A nanobody against a Lachnospiraceae thioesterase domain-containing protein

The nanobody covers a surface formed mainly by β-strands, with a helix and a loop alongside, on a thioesterase domain-containing protein from Lachnospiraceae. All structures and binding outcomes here are computed predictions, with no affinity measurements behind them.

Target sequence: MSKQKLEENRDLIVNNRFALHNHVVLTDLEEESAEGYLDVEDDVTNAYGMVHGGAFYALADVIAGMTARGSGHAYVTQTADLHYLASTAEKRIYGHSYVLRRGSKTAVIAAEVTDSKGKKLFLATFTFYCVDGRVAVKREENKRADS

Starting nanobody sequence: QVQLQESGGGLVQAGGSLRLSCAASGGISSIRAMAWFRQAPGKAREFAAGIYVRTGVLDYEDSVKGRFTISRDNAKNTMYLQMNSLKPEDTAVYYCAARTGRRGLLKLEVETLDYWGKGTQVTVSS

Residues are numbered sequentially along each chain, without an antibody numbering scheme. In the starting model, the nanobody's CDR1 and CDR2 loops meet the target segment from V25 to E30, and CDR2 also reaches R92. CDR3 lies over a neighbouring area that includes target E35, Y94 and H96. Every mutation is in the nanobody, and each variant is made from and compared with the incumbent, the best design up to that point.

(1) T55K changes a CDR2 threonine that hydrogen-bonds to the backbone of target L26 and T27 and lies against L26, T27 and D28. Predicted affinity falls sharply, and the starting design remains the incumbent. The variant has no reliable modelled pose, so no new contacts can be assigned. A long, charged lysine probably cannot fit where a short hydroxyl-bearing side chain sits close to the target backbone.

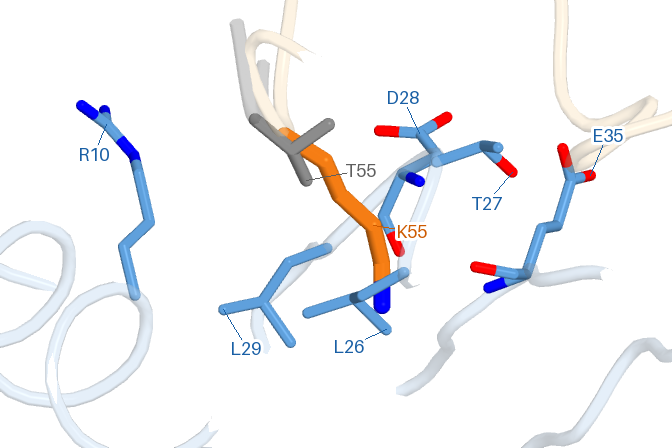
T55K overlaid on the incumbent's pose near target L26, T27 and D28, with the old side chain in gray, the new one in orange and target residues in blue. Only one of the repeated predictions is pictured each time, with dashes for its possible hydrogen bonds; the description keeps to bonds found in a majority of the models.

(2) D59Y replaces the CDR2 aspartate that forms a salt bridge with target R92. Predicted binding is greatly reduced, and the mutation is discarded. Here too, the model cannot place the nanobody with confidence. Tyrosine has no negative charge to offer the arginine, which is a likely cause of the loss.

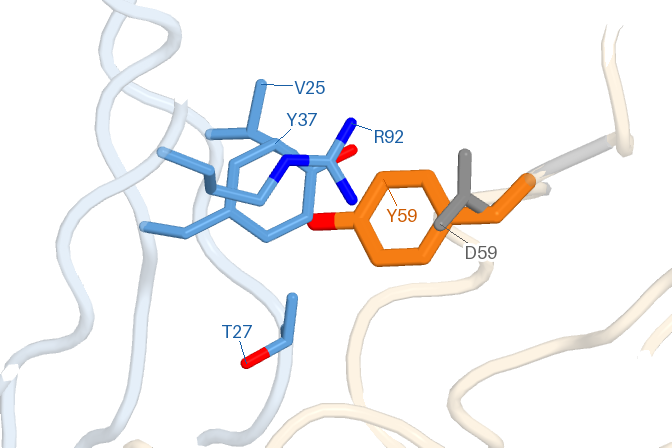
D59Y overlaid on the incumbent's pose, with target V25, T27, Y37 and R92.

(3) R32K alters the CDR1 arginine that makes salt bridges with target D28 and E30. Predicted affinity rises, and the variant becomes the incumbent. The pose shifts, and K32 keeps those salt bridges, adds one with target E35 and rests against D28. Nanobody R102 meanwhile loses its own bridge to E35 and its contacts with target H96. Lysine's compact charged tip may fit among the clustered carboxylates better than arginine's broad, flat group, although the shift makes the gain hard to assign to any one contact.

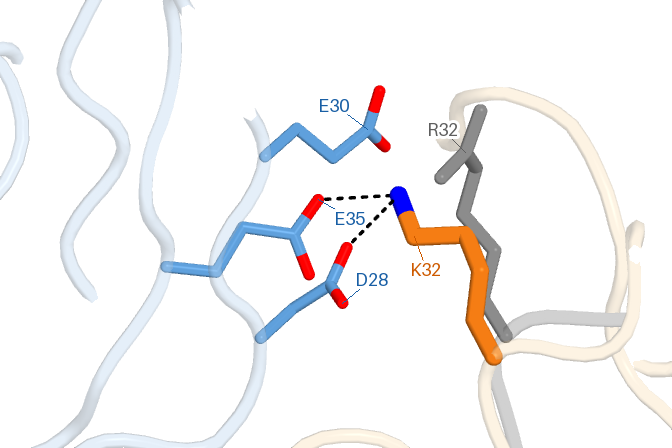
R32K with target D28, E30 and E35.

(4) E109S changes a CDR3 glutamate that has no persistent contact with the target. Predicted binding is improved, and the mutation is carried forward with R32K. The serine makes no lasting contact either, so the contacts do not explain the gain. Removing a negative charge might help the nanobody approach an acidic patch, or might alter the shape of CDR3.

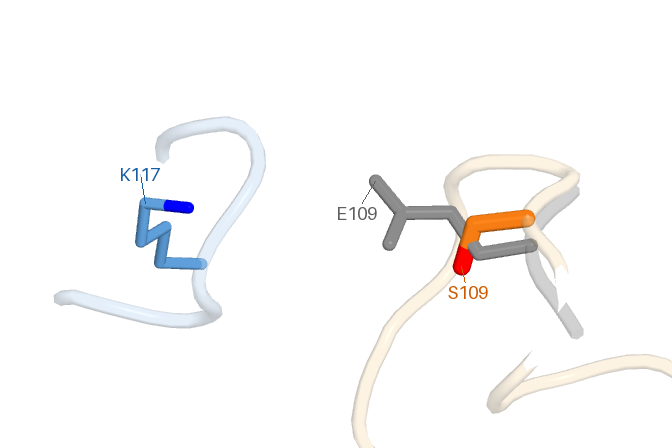
E109S with target K117.

(5) L105I exchanges a CDR3 leucine, which rests against K117 in the target loop, for its isomer. Predicted affinity increases, giving an incumbent that carries R32K+L105I+E109S. The isoleucine touches the same lysine, and no new partner accounts for the difference. Branching closer to the backbone may steady CDR3 or give a better fit against the hydrocarbon part of K117.

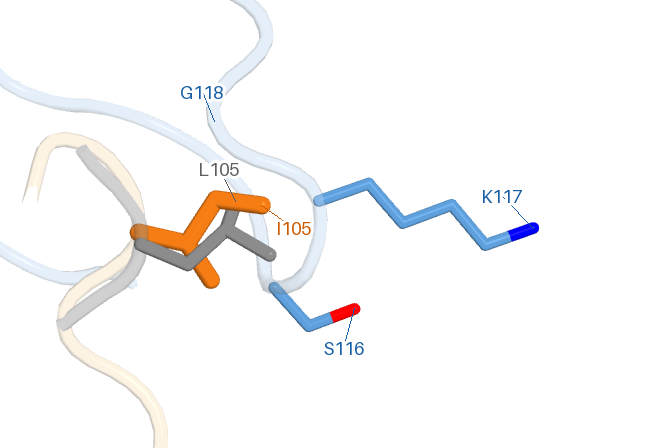
L105I with target S116, K117 and G118.

(6) D59G removes the side chain that pairs with target R92. The result is a large decrease in predicted affinity, and the incumbent keeps D59. The glycine makes no sustained contact, and nanobody K32 loses its salt bridge with target E35. New packing of nanobody I105 on target G118 and of nanobody L106 on target G36 does not compensate. Since both a bulky ring and the absence of a side chain fare poorly here, the missing charge is the likelier common cause.

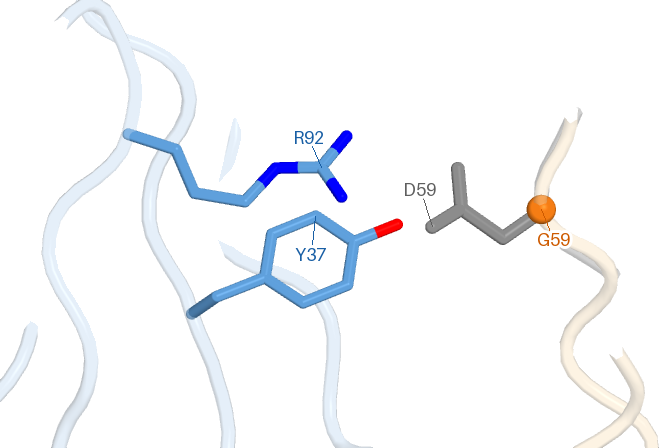
D59G with target Y37 and R92.

(7) G104S adds a small polar side chain to a CDR3 glycine that only grazes target G118. Predicted binding is essentially unchanged, and the mutation is not kept. The serine likewise just brushes G118. Elsewhere, nanobody T55 gains packing against target R10, while nanobody R102 stops packing against target H96, a contact it has regained in the incumbent. Position 104 seems peripheral enough to accept a small side chain without benefit.

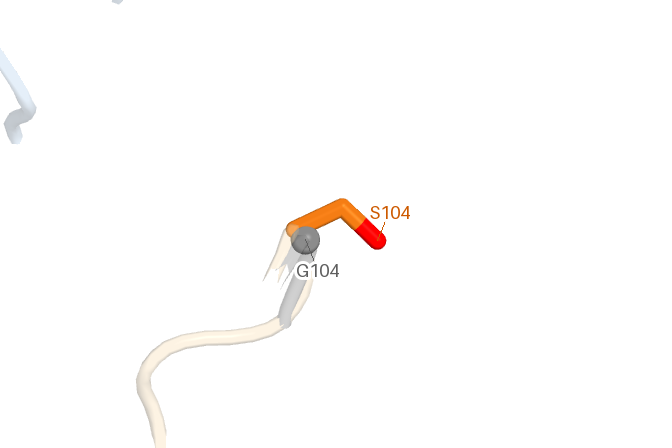
G104S, with no target residue near enough to be drawn.

(8) K107Y replaces a CDR3 lysine that lies against target Y94. Predicted affinity drops steeply, so the incumbent stands. The tyrosine touches Y94 and also target S116, K117 and G118, and nanobody R99 gains a salt bridge with target E35. However, nanobody I105 loses its packing on K117, and nanobody R102 loses its hydrogen bond and packing with target H96. The rigid ring may displace neighbouring parts of CDR3 that a flexible lysine leaves in place. A broader set of contacts at the mutated residue need not make a better interface.

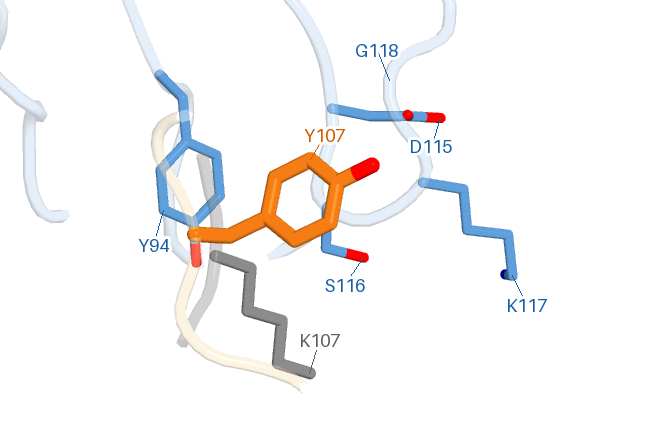
K107Y with target Y94, D115, S116, K117 and G118.

(9) Y52D puts an aspartate in place of the CDR2 tyrosine that rests on target T27. Predicted binding is much reduced, and the variant is set aside. No dependable pose emerges. Loss of the ring's packing surface is a plausible cause, perhaps compounded by a negative charge near target D28.

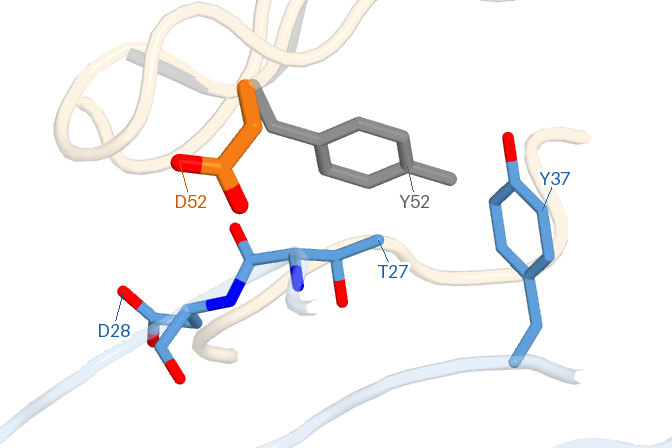
Y52D overlaid on the incumbent's pose, with target T27, D28 and Y37.

(10) D59S substitutes a small, neutral, polar residue for the aspartate bridged to target R92. Predicted affinity falls by a wide margin, and D59 is retained. The serine forms no stable contact with the target. Together with the tyrosine and glycine variants, this suggests that the position depends on the carboxylate and that a hydroxyl cannot stand in for it.

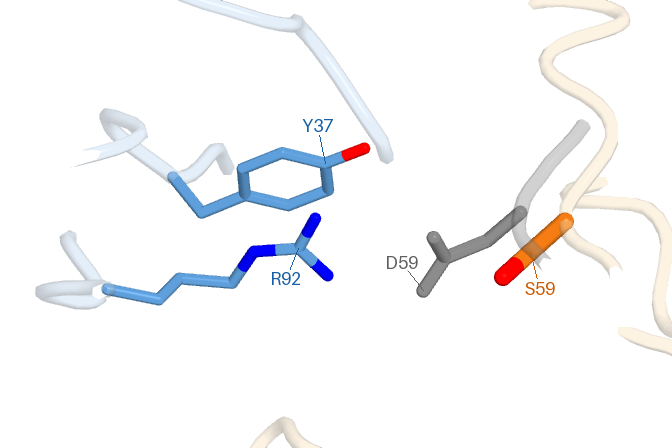
D59S with target Y37 and R92.

(11) L58M changes a CDR2 leucine in only marginal contact with target Y37. Predicted affinity holds about level, and the incumbent is unchanged. The methionine has no consistent target contact. Although it lies between the interface residues V57 and D59, this side chain appears to contribute little directly.

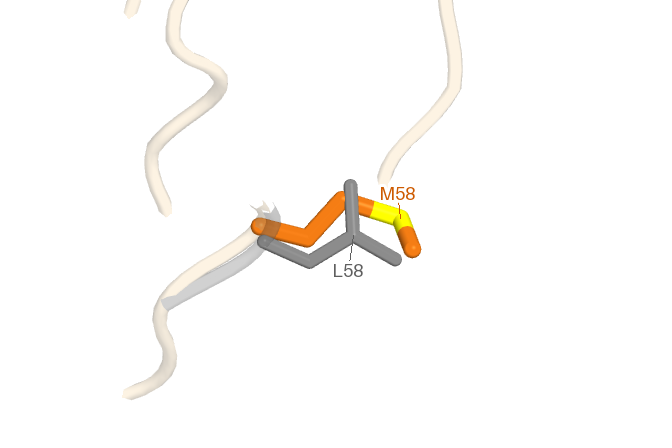
L58M, with no target residue within drawing range.

(12) T55D introduces a carboxylate at the threonine that hydrogen-bonds to the backbone of target L26 and T27 and packs against them and D28. Predicted affinity decreases greatly, and the mutation is dropped. The model gives no trustworthy pose. Aspartate is short, but it cannot donate the hydrogen bond that a hydroxyl can, and it brings negative charge close to D28. With both charges disfavored, the site probably needs a compact, neutral hydrogen-bonding residue.

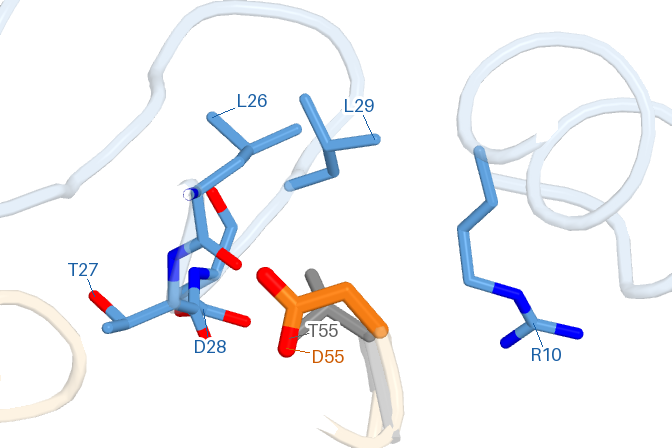
T55D overlaid on the incumbent's pose, with target R10, L26, T27, D28 and L29.

(13) R54N replaces a CDR2 arginine that forms salt bridges with target D28 and E30, packs against E30 and has a backbone hydrogen bond with target R10. Predicted binding stays about the same, and the incumbent keeps R54. The asparagine hydrogen-bonds to D28 and E30 and lies against R10, while nanobody K32 loses its bridge to target E35. Neutral hydrogen bonds apparently substitute for the charge pairs here, perhaps because K32 still supplies a positive charge to D28 and E30.

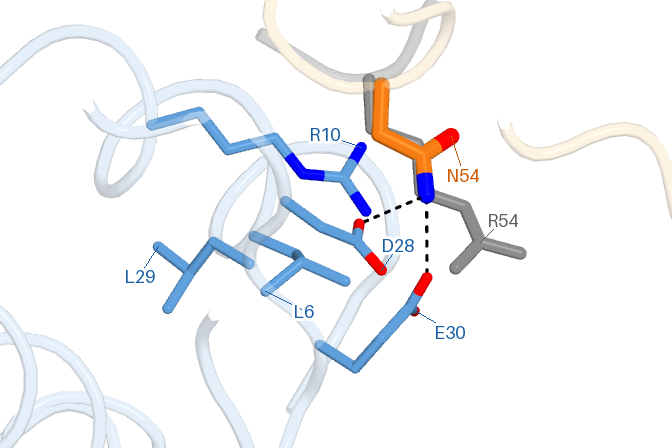
R54N with target L6, R10, D28, L29 and E30.

(14) Y52L swaps the ring that packs against target T27 for a branched aliphatic side chain. A large fall in predicted affinity follows, and Y52 stays. The variant's pose is too uncertain for contacts to be read. Because leucine is nonpolar and uncharged, the result suggests that hydrophobicity alone is insufficient and that size or shape matters.

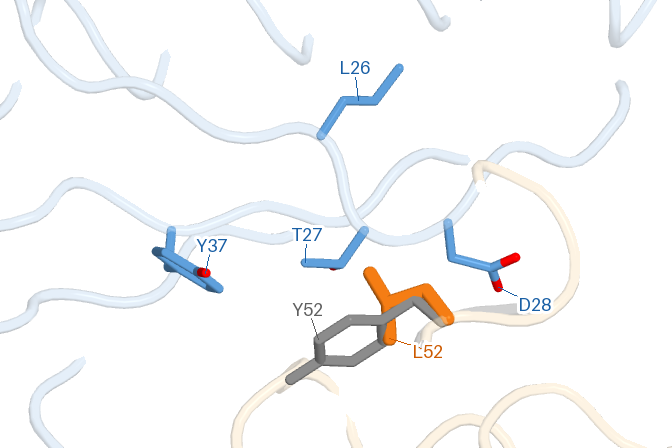
Y52L overlaid on the incumbent's pose, with target L26, T27, D28 and Y37.

(15) Y52R places a long, positively charged side chain at the same tyrosine over target T27. Predicted binding is strongly reduced, and the variant is not adopted. The arginine still packs against T27, so the contacts alone do not account for the loss. A flexible, charged chain may be a poor replacement for a rigid ring even when it reaches the same partner.

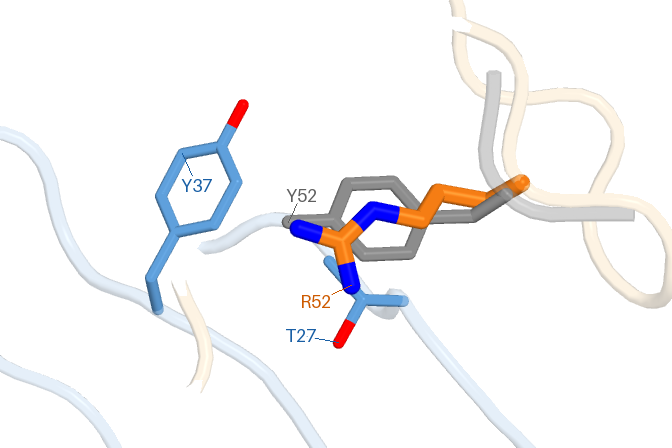
Y52R with target T27 and Y37.

(16) Y52F removes only the hydroxyl from the tyrosine lying on target T27. Predicted affinity shows no clear change, and the incumbent retains tyrosine. The phenylalanine preserves the packing on T27. Set against the aspartate, leucine and arginine variants, this points to the aromatic ring as the important feature and the hydroxyl as dispensable.

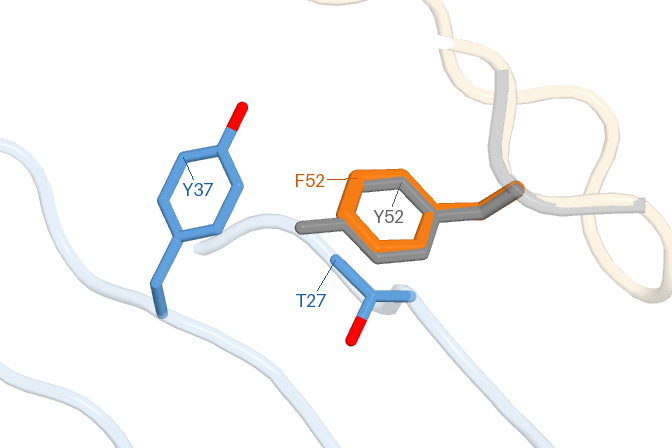
Y52F with target T27 and Y37.

(17) R102T shortens the CDR3 arginine that, in the incumbent, hydrogen-bonds to and packs against target H96. Predicted binding is effectively unchanged, and the mutation is not carried forward. The threonine loses the H96 contacts and makes only a glancing contact with target E35. The interaction with H96 therefore seems to add little, consistent with its loss in the improved R32K variant.

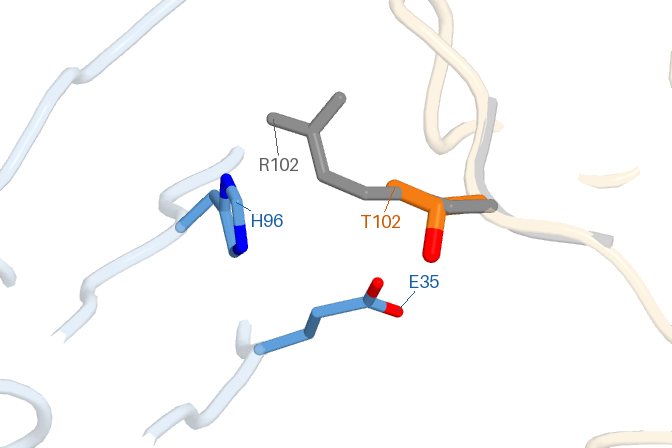
R102T with target E35 and H96.

(18) R102P replaces the same arginine, and its hydrogen bond and packing with target H96, with a residue that constrains the backbone. Predicted affinity neither rises nor falls appreciably, leaving the incumbent in place. The proline has no lasting target contact, and nanobody L106 loses its packing on target G95. Tolerance of both threonine and proline suggests that this position needs neither charge nor reach.

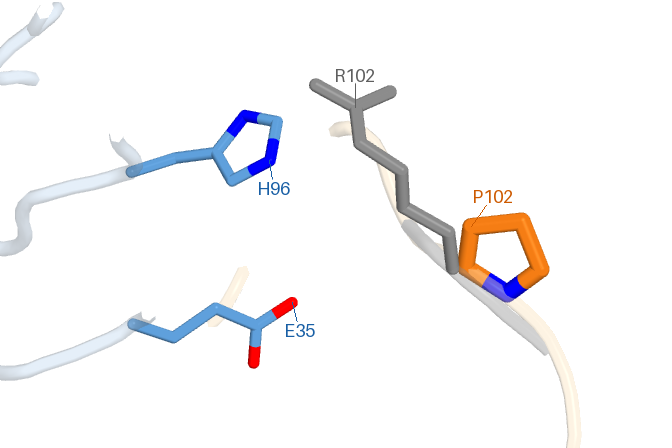
R102P with target E35 and H96.

The best design overall carries R32K+L105I+E109S. Its predicted binding is greatly improved over that of the starting nanobody, and its interface is modelled with confidence.

Final nanobody sequence: QVQLQESGGGLVQAGGSLRLSCAASGGISSIKAMAWFRQAPGKAREFAAGIYVRTGVLDYEDSVKGRFTISRDNAKNTMYLQMNSLKPEDTAVYYCAARTGRRGILKLSVETLDYWGKGTQVTVSS

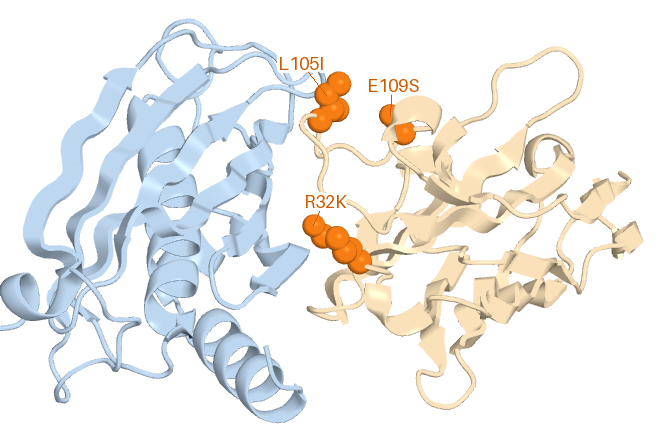
The whole final complex, with the target in pale blue, the nanobody in pale orange and the side chains that differ from the start as orange spheres.

The predictions favor a binder that holds this target through a closely fitted CDR2. That means an aromatic ring, tyrosine or phenylalanine, at position 52 over target T27, threonine at 55 against the backbone of target L26 and T27, and aspartate at 59 paired with target R92. The acidic cluster of target D28, E30 and E35 is better served by lysine than by arginine at nanobody position 32, while position 54 can meet D28 and E30 with either arginine or asparagine.

In CDR3, the predictions favor isoleucine over leucine at 105 against target K117, lysine over tyrosine at 107 against target Y94, and serine over glutamate at 109, outside the direct interface. Nanobody V57 packs on target V25, and nanobody L106 on target E35, Y94 and G95, but neither is varied here, so their importance is untested. Positions 58, 102 and 104 tolerate the substitutions tried without predicted gain. The changes to avoid are loss of the ring at 52, a charge of either sign at 55, loss of the carboxylate at 59 and a bulky ring at 107.